# Tuning a minibinder against a Weissella IrrE N-terminal-like domain-containing protein

Target sequence: MIQTVISKLNSIARQCGIVIIKVNAGIHDPDVAIVEDKVIFMNVSFKTKFSYAFRLAHELAHLIDGDTGSQGVYAFSPYSKKIEERHAHEFALNFLAALFFQDTPVEYRNYVNFMDVLGLPAYFEDMSREAVMQV

Starting 75-residue binder: NLTPEERLELIEFLKKISIKAKSVEIPVFAGRIEIRAPGAREEVSKFLDSLGLEYEVTEEGVEFERTGTRFIILN

A model of the two together, with the target as the first chain:
Amino acid sequence: MIQTVISKLNSIARQCGIVIIKVNAGIHDPDVAIVEDKVIFMNVSFKTKFSYAFRLAHELAHLIDGDTGSQGVYAFSPYSKKIEERHAHEFALNFLAALFFQDTPVEYRNYVNFMDVLGLPAYFEDMSREAVMQV
Amino acid sequence: NLTPEERLELIEFLKKISIKAKSVEIPVFAGRIEIRAPGAREEVSKFLDSLGLEYEVTEEGVEFERTGTRFIILN
Repeated sequence: MIQTVISKLNSIARQCGIVIIKVNAGIHDPDVAIVEDKVIFMNVSFKTKFSYAFRLAHELAHLIDGDTGSQGVYAFSPYSKKIEERHAHEFALNFLAALFFQDTPVEYRNYVNFMDVLGLPAYFEDMSREAVMQV
Repeated sequence: NLTPEERLELIEFLKKISIKAKSVEIPVFAGRIEIRAPGAREEVSKFLDSLGLEYEVTEEGVEFERTGTRFIILN
């Protein structure tokens, strides 16, 4: 499941002209998306509970969703209150939920398992449930 | 300003250098990406010249800026 999701994220990136560069940086160095250059640096050494799949979907959201913010560079900032970060969370969760549950009847959709697989803390519970229910 | 094709060439070059790098650092508050790639200085400078990009050569390496971030290729 998770490897299939990552493969689909990589395919979407290619379709949008976005290059993903995996690096082994410092354990506190976040992933970074650069808007003008359409590039994402994914730090595979990044020490975080958030899964690679969620972090990649989140950074892709900044480049695909076309946020109207002024930032040219986004570091993975899951607890930021900025509207652009909330929109990126929503985009990522909606996209990932569709990949998880597109063939699952609503009454069988386990949003808690979805959160566990993606490494999402309780802060994301309401957004995750909404994304899963509205697939 | 780079064309879409030149931008892709730049990013694929950075990907190549990053994969072969001894280390990479992304200081979150400093707005930069540091790639330690011993022996790559001349290759990097030659490539940046081919794209007409401005860059600075220092004792530590080669530096250039792209919107909102500074790339530093360290010796």

The target site combines hydrophobic strand residues (V19, I21, V23, V32, I34, V39, F41, V73), a loop carrying A25, D29 and P30, and the acidic helix residues E36 and D37. The binder meets it with its first helix, strands and loops. All structures and binding outcomes here are predicted; none was measured. Each candidate makes swaps in the binder and is compared with the parent sequence, the best design so far.

## 1. G68V

Loop residue G68 only grazes target V73; what does G68V do?

Predicted affinity falls sharply, and no reliable pose emerges. The loop may need glycine's small size or backbone freedom.

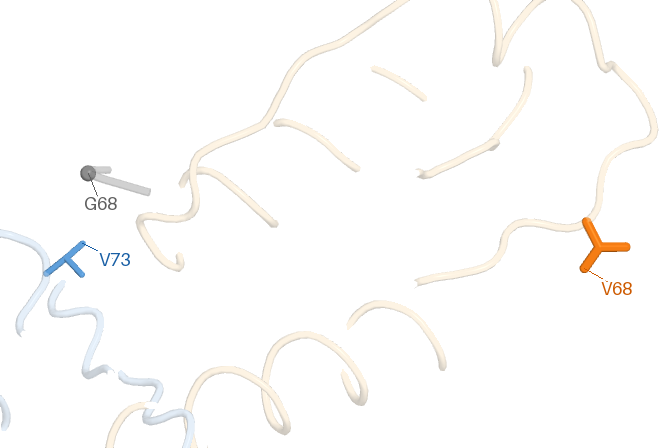
G68V on the parent's pose near target V73, with the old residue gray, the new orange and the target blue. Only one of the repeated predictions is pictured each time, with dashes for its possible hydrogen bonds; only those that persist from model to model count as bonds in the text.

## 2. I26A and T67N

In the loops, I26 rests on target A25 and D29, while T67 hydrogen-bonds to target E36. How does I26A with T67N fare?

Predicted binding is reduced, with the binder's placement uncertain. Lost packing or altered hydrogen bonding could be responsible.

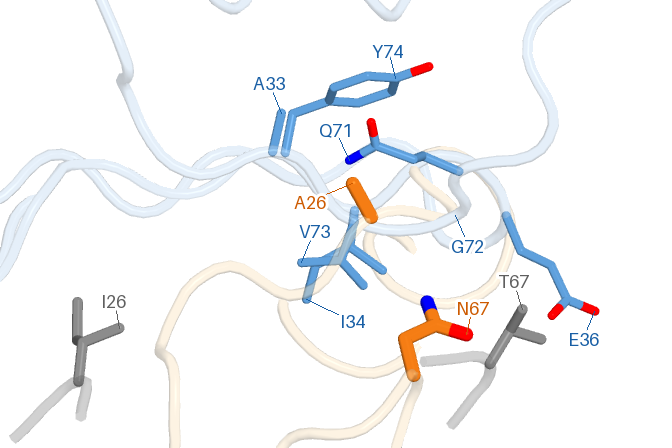
I26A and T67N on the parent's pose, with target I34, E36 and V73.

## 3. V24G and T67R

First-strand V24 lies against target V23 and A25, and T67 against target E36. What follows from V24G with T67R?

Predicted binding is greatly reduced, leaving no dependable pose. Glycine may sacrifice packing and loosen the strand, though arginine could also contribute.

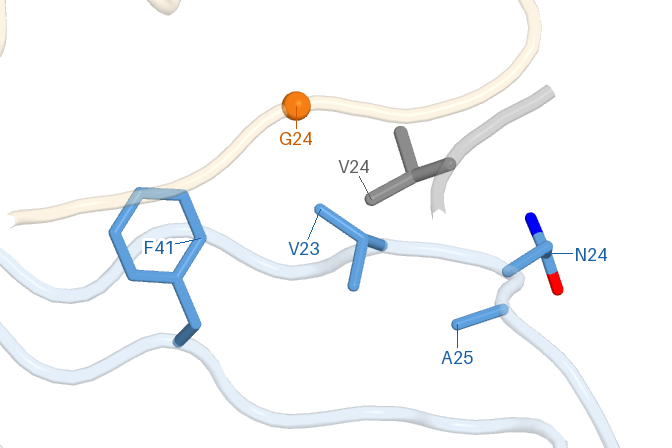
V24G on the parent's pose, beside target V23 and A25.

## 4. I26M

I26 touches target A25 and makes a backbone hydrogen bond to target D29. What about I26M?

Predicted affinity rises sharply. Methionine keeps those contacts and adds target V23 and F41, probably because its longer, flexible chain reaches farther across the hydrophobic surface. This becomes the parent sequence.

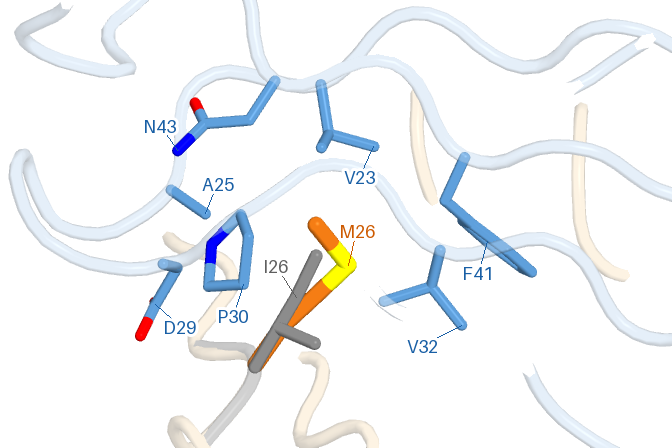
I26M among target V23, A25, D29 and F41.

## 5. T69I

On the fourth strand, T69 leans on target I34. What does T69I bring?

Predicted binding is improved, and the swap is kept. Isoleucine meets target V73 as well as I34; a wholly nonpolar side chain likely suits these neighbors better than a hydroxyl.

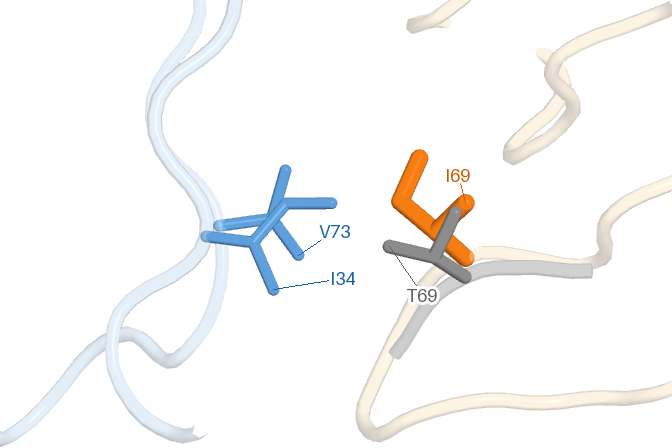
T69I beside target I34 and V73.

## 6. G68M

G68 sits at the fringe of target V73. How does G68M compare?

Predicted affinity falls steeply, without a trustworthy pose. Branched valine and flexible methionine fare alike, suggesting that this loop has little tolerance for a side chain here.

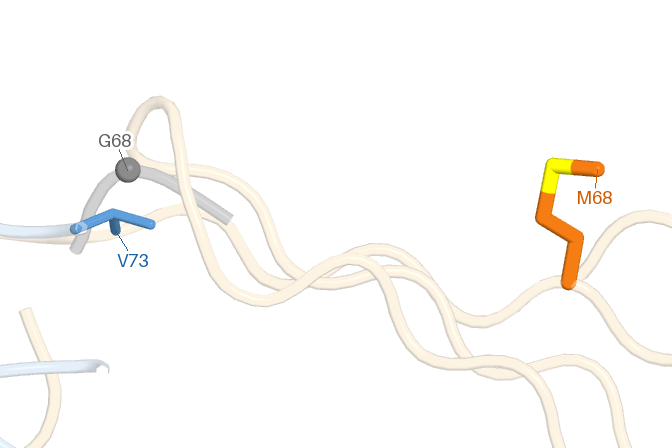
G68M on the parent's pose, near target V73.

## 7. R7N and M26H

First-helix R7 touches target D37, and M26 now contacts target V23, A25, D29, V32 and F41. What happens with R7N and M26H?

Predicted binding is much reduced, and the pose is unresolved. Asparagine may be too short, or histidine too polar and rigid.

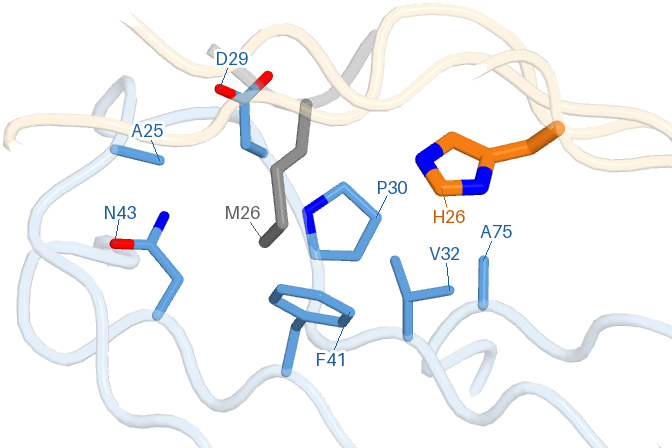
M26H on the parent's pose, among target A25, D29, V32 and F41.

## 8. M26F and V28L

M26 covers the patch around target F41, while its loop neighbor V28 meets target P30 and V32. How do M26F and V28L fare together?

Predicted affinity falls a long way. Phenylalanine retains methionine's partners, but leucine loses target P30. Either shape may fit poorly; the contacts hardly explain so large a drop.

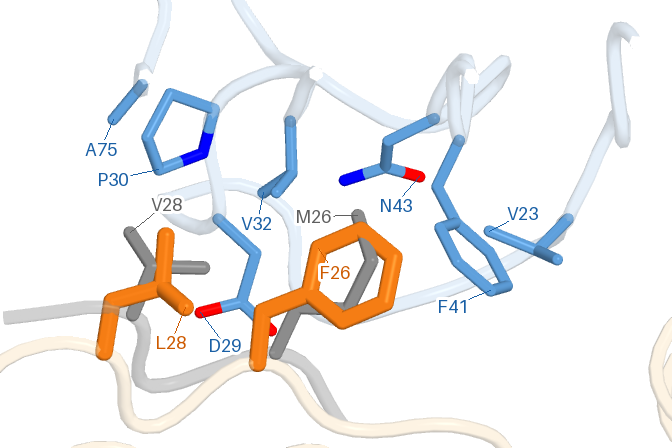
M26F and V28L with target P30, V32 and F41.

## 9. I19E and V28I

First-helix I19 has no consistent target partner, and V28 rests on target P30 and V32. What comes of I19E with V28I?

Predicted affinity rises, and both swaps carry forward. I28 adds target V73 while E19 stays unengaged. Meanwhile, M26 loses target V32, and T67 its hydrogen bond to target E36. The added packing plausibly helps, but neither swap is tested alone.

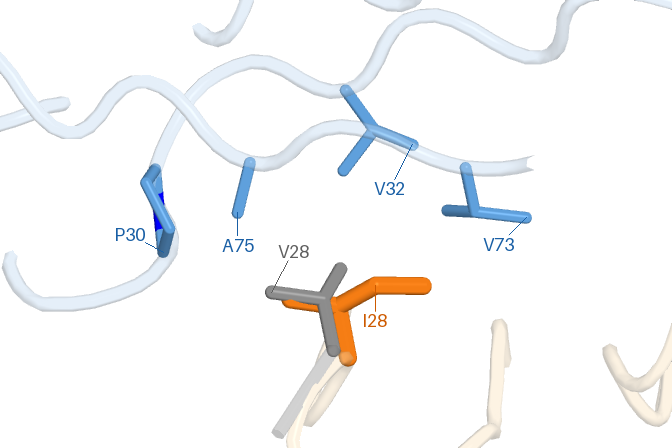
V28I beside target P30, V32 and V73.

## 10. E12F and M26N

First-helix E12 brushes target V19, and M26 lies against target V23, A25, D29 and F41. What do E12F and M26N do?

Predicted binding is strongly reduced, with no convincing placement. Short, polar asparagine probably mismatches the hydrophobic patch, although E12F may share responsibility.

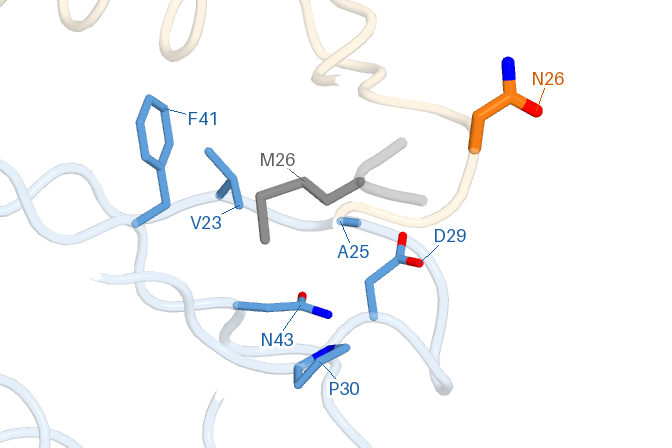
M26N on the parent's pose, near target V23, D29 and F41.

## 11. R66Y and I69M

Third-strand R66 forms a salt bridge with target D37, while I69 touches target I34 and V73. What about R66Y with I69M?

Predicted affinity falls sharply. Tyrosine touches target D37 without pairing charges, and methionine keeps isoleucine's partners. Other contacts rearrange: binder V24, F29 and F71 lose target A25, A75 and F41, respectively. The missing salt bridge is a likely contributor.

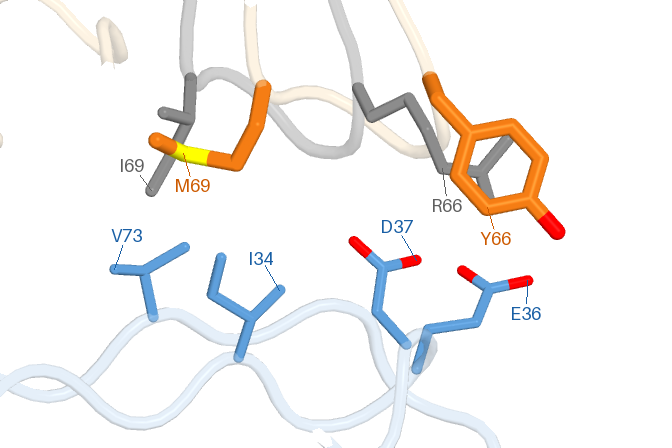
R66Y and I69M with target I34, D37 and V73.

## 12. V24Y

V24 sits against target V23 and A25. How does V24Y compare?

Predicted binding is essentially unchanged, so the parent sequence stays. Tyrosine keeps both partners, and binder R7 gains contact with target E36 and a salt bridge to D37. There seems to be room for a ring, but little benefit.

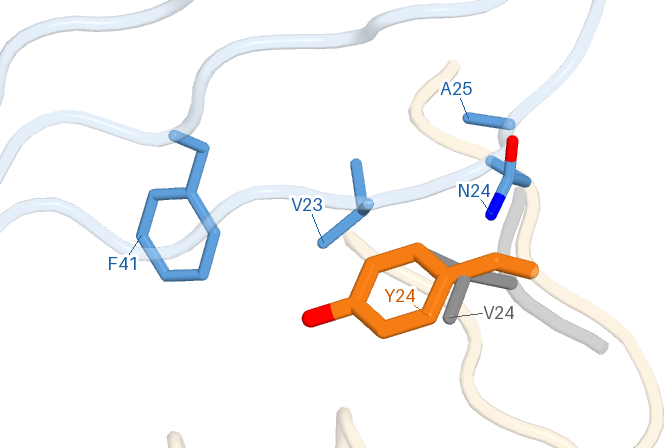
V24Y beside target V23 and A25.

## 13. M26K and I28V

M26 reaches target V23 and F41, and I28 spans target P30, V32 and V73. What follows from M26K with I28V?

Predicted binding is heavily reduced, and the binder cannot be reliably placed. Burying lysine's charge may be costly, and valine may give up some packing.

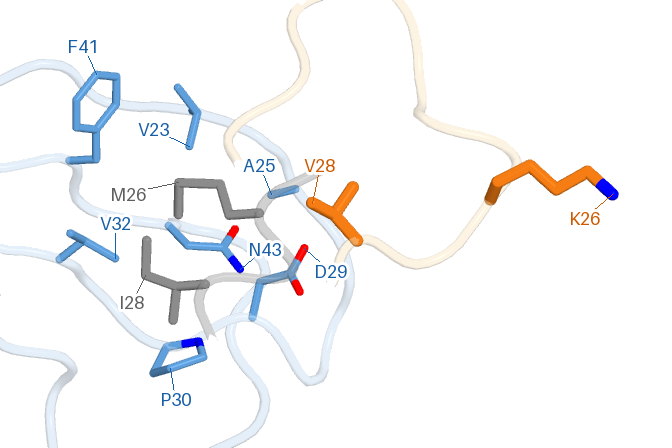
M26K and I28V on the parent's pose, with target V23, P30, V32 and F41.

## 14. I11K and E25F

First-helix I11 contacts target V19, D37 and V39; first-strand E25 lies near the like-charged target D29. How do I11K and E25F fare?

Predicted affinity falls. Lysine keeps those partners, adds target K38 and hydrogen-bonds to the backbone of target G17, while phenylalanine only skims target A25 and D29. Binder R7 switches from target D37 to E36. A charge beside the target's valines may outweigh the gains, though the swaps are not separated.

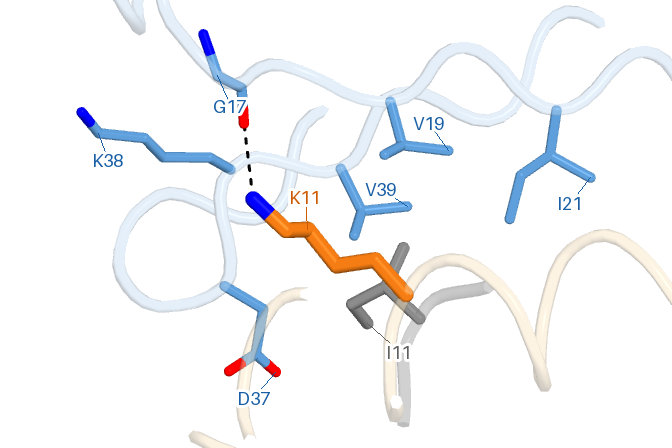
I11K among target G17, V19, K38 and V39.

## 15. E25S

E25 places its negative charge near target D29. What does E25S do?

Predicted binding is about the same, and the swap is not kept. Serine grazes target A25 and D29, and binder M26 regains target V32. The repulsion apparently costs little.

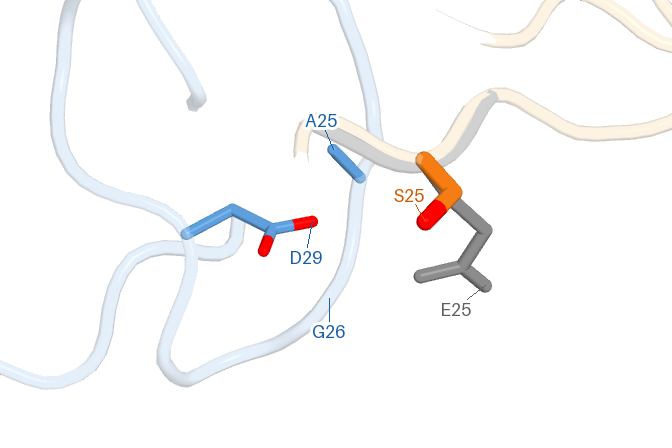
E25S near target A25, G26 and D29.

## 16. R66F

R66 pairs its charge with target D37. What happens with R66F?

Predicted affinity falls steeply. Phenylalanine merely rests on target D37, and binder F71 loses target F41. Binder R7 now bridges to target D37, but seemingly cannot replace the charge pair from position 66.

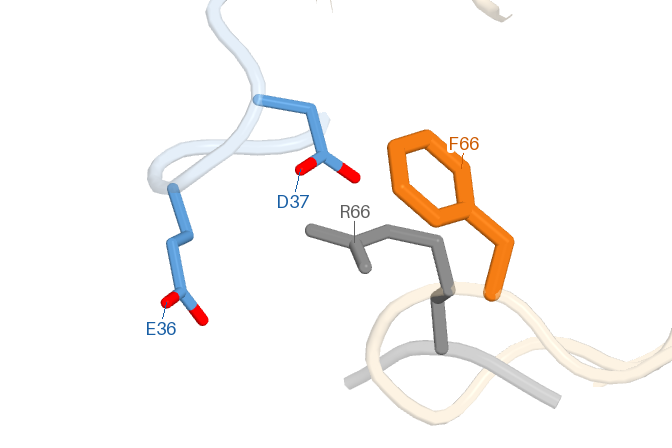
R66F beside target E36 and D37.

## 17. V24T and R66L

V24 touches target V23 and A25, and R66 bridges to target D37. What comes of V24T with R66L?

Predicted binding is greatly reduced. The binder shifts, neither new residue holds a lasting contact, and binder R7 and I11 lose target D37. Removing the salt bridge may unseat the binder, with threonine's polarity possibly contributing.

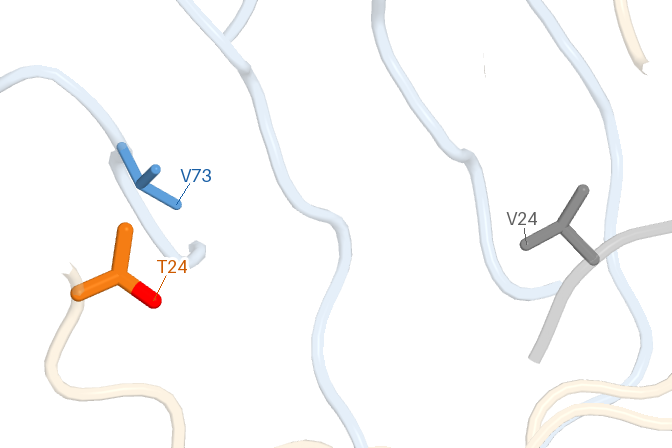
V24T with the earlier binder laid onto the new pose, showing target V73.

## 18. P27A

Loop residue P27 makes only glancing contact with target D29. How does P27A fare?

Predicted affinity falls sharply, and no clear pose remains. So slight a contact does not explain this; proline may hold the loop in shape for binder M26 and I28.

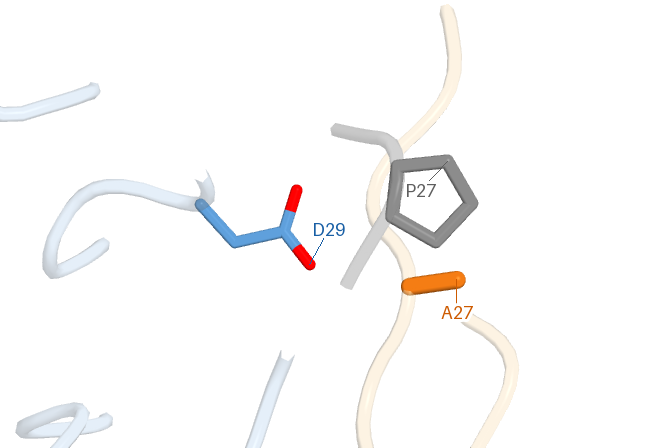
P27A on the parent's pose, near target D29.

## What this target wants

The best design carries I19E, I26M, V28I and T69I. Its interface is modelled with confidence, and predicted binding is greatly improved over the start.

Final sequence: NLTPEERLELIEFLKKISEKAKSVEMPIFAGRIEIRAPGAREEVSKFLDSLGLEYEVTEEGVEFERTGIRFIILN

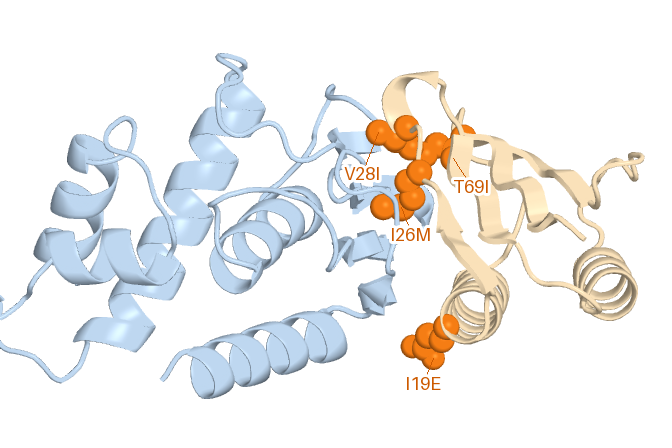
The final complex, with the target pale blue, the binder pale orange and side chains that differ from the start as orange spheres.

The predictions favor well-fitted nonpolar side chains over the target's strands. Methionine at binder position 26 reaches target V23 and F41, and isoleucine at 69 covers target I34 and V73. Isoleucine at 28 also appears suitable, though its gain comes together with I19E. Binder I11, K15, V24, F29, I33 and F71 supply further packing.

At the acidic helix, the predictions favor arginine at binder position 66, paired with target D37, with binder R7 and T67 alongside. They also favor keeping binder P27 and G68, probably for loop shape. Position 24 accepts tyrosine and position 25 serine, without predicted gain.

The swaps to avoid, by these predictions, are uncharged replacements for R66, larger residues at 68 and alanine at 27. Small, polar, charged or aromatic residues at 26 and lysine at 11 also look unfavorable, although each appears only alongside another swap.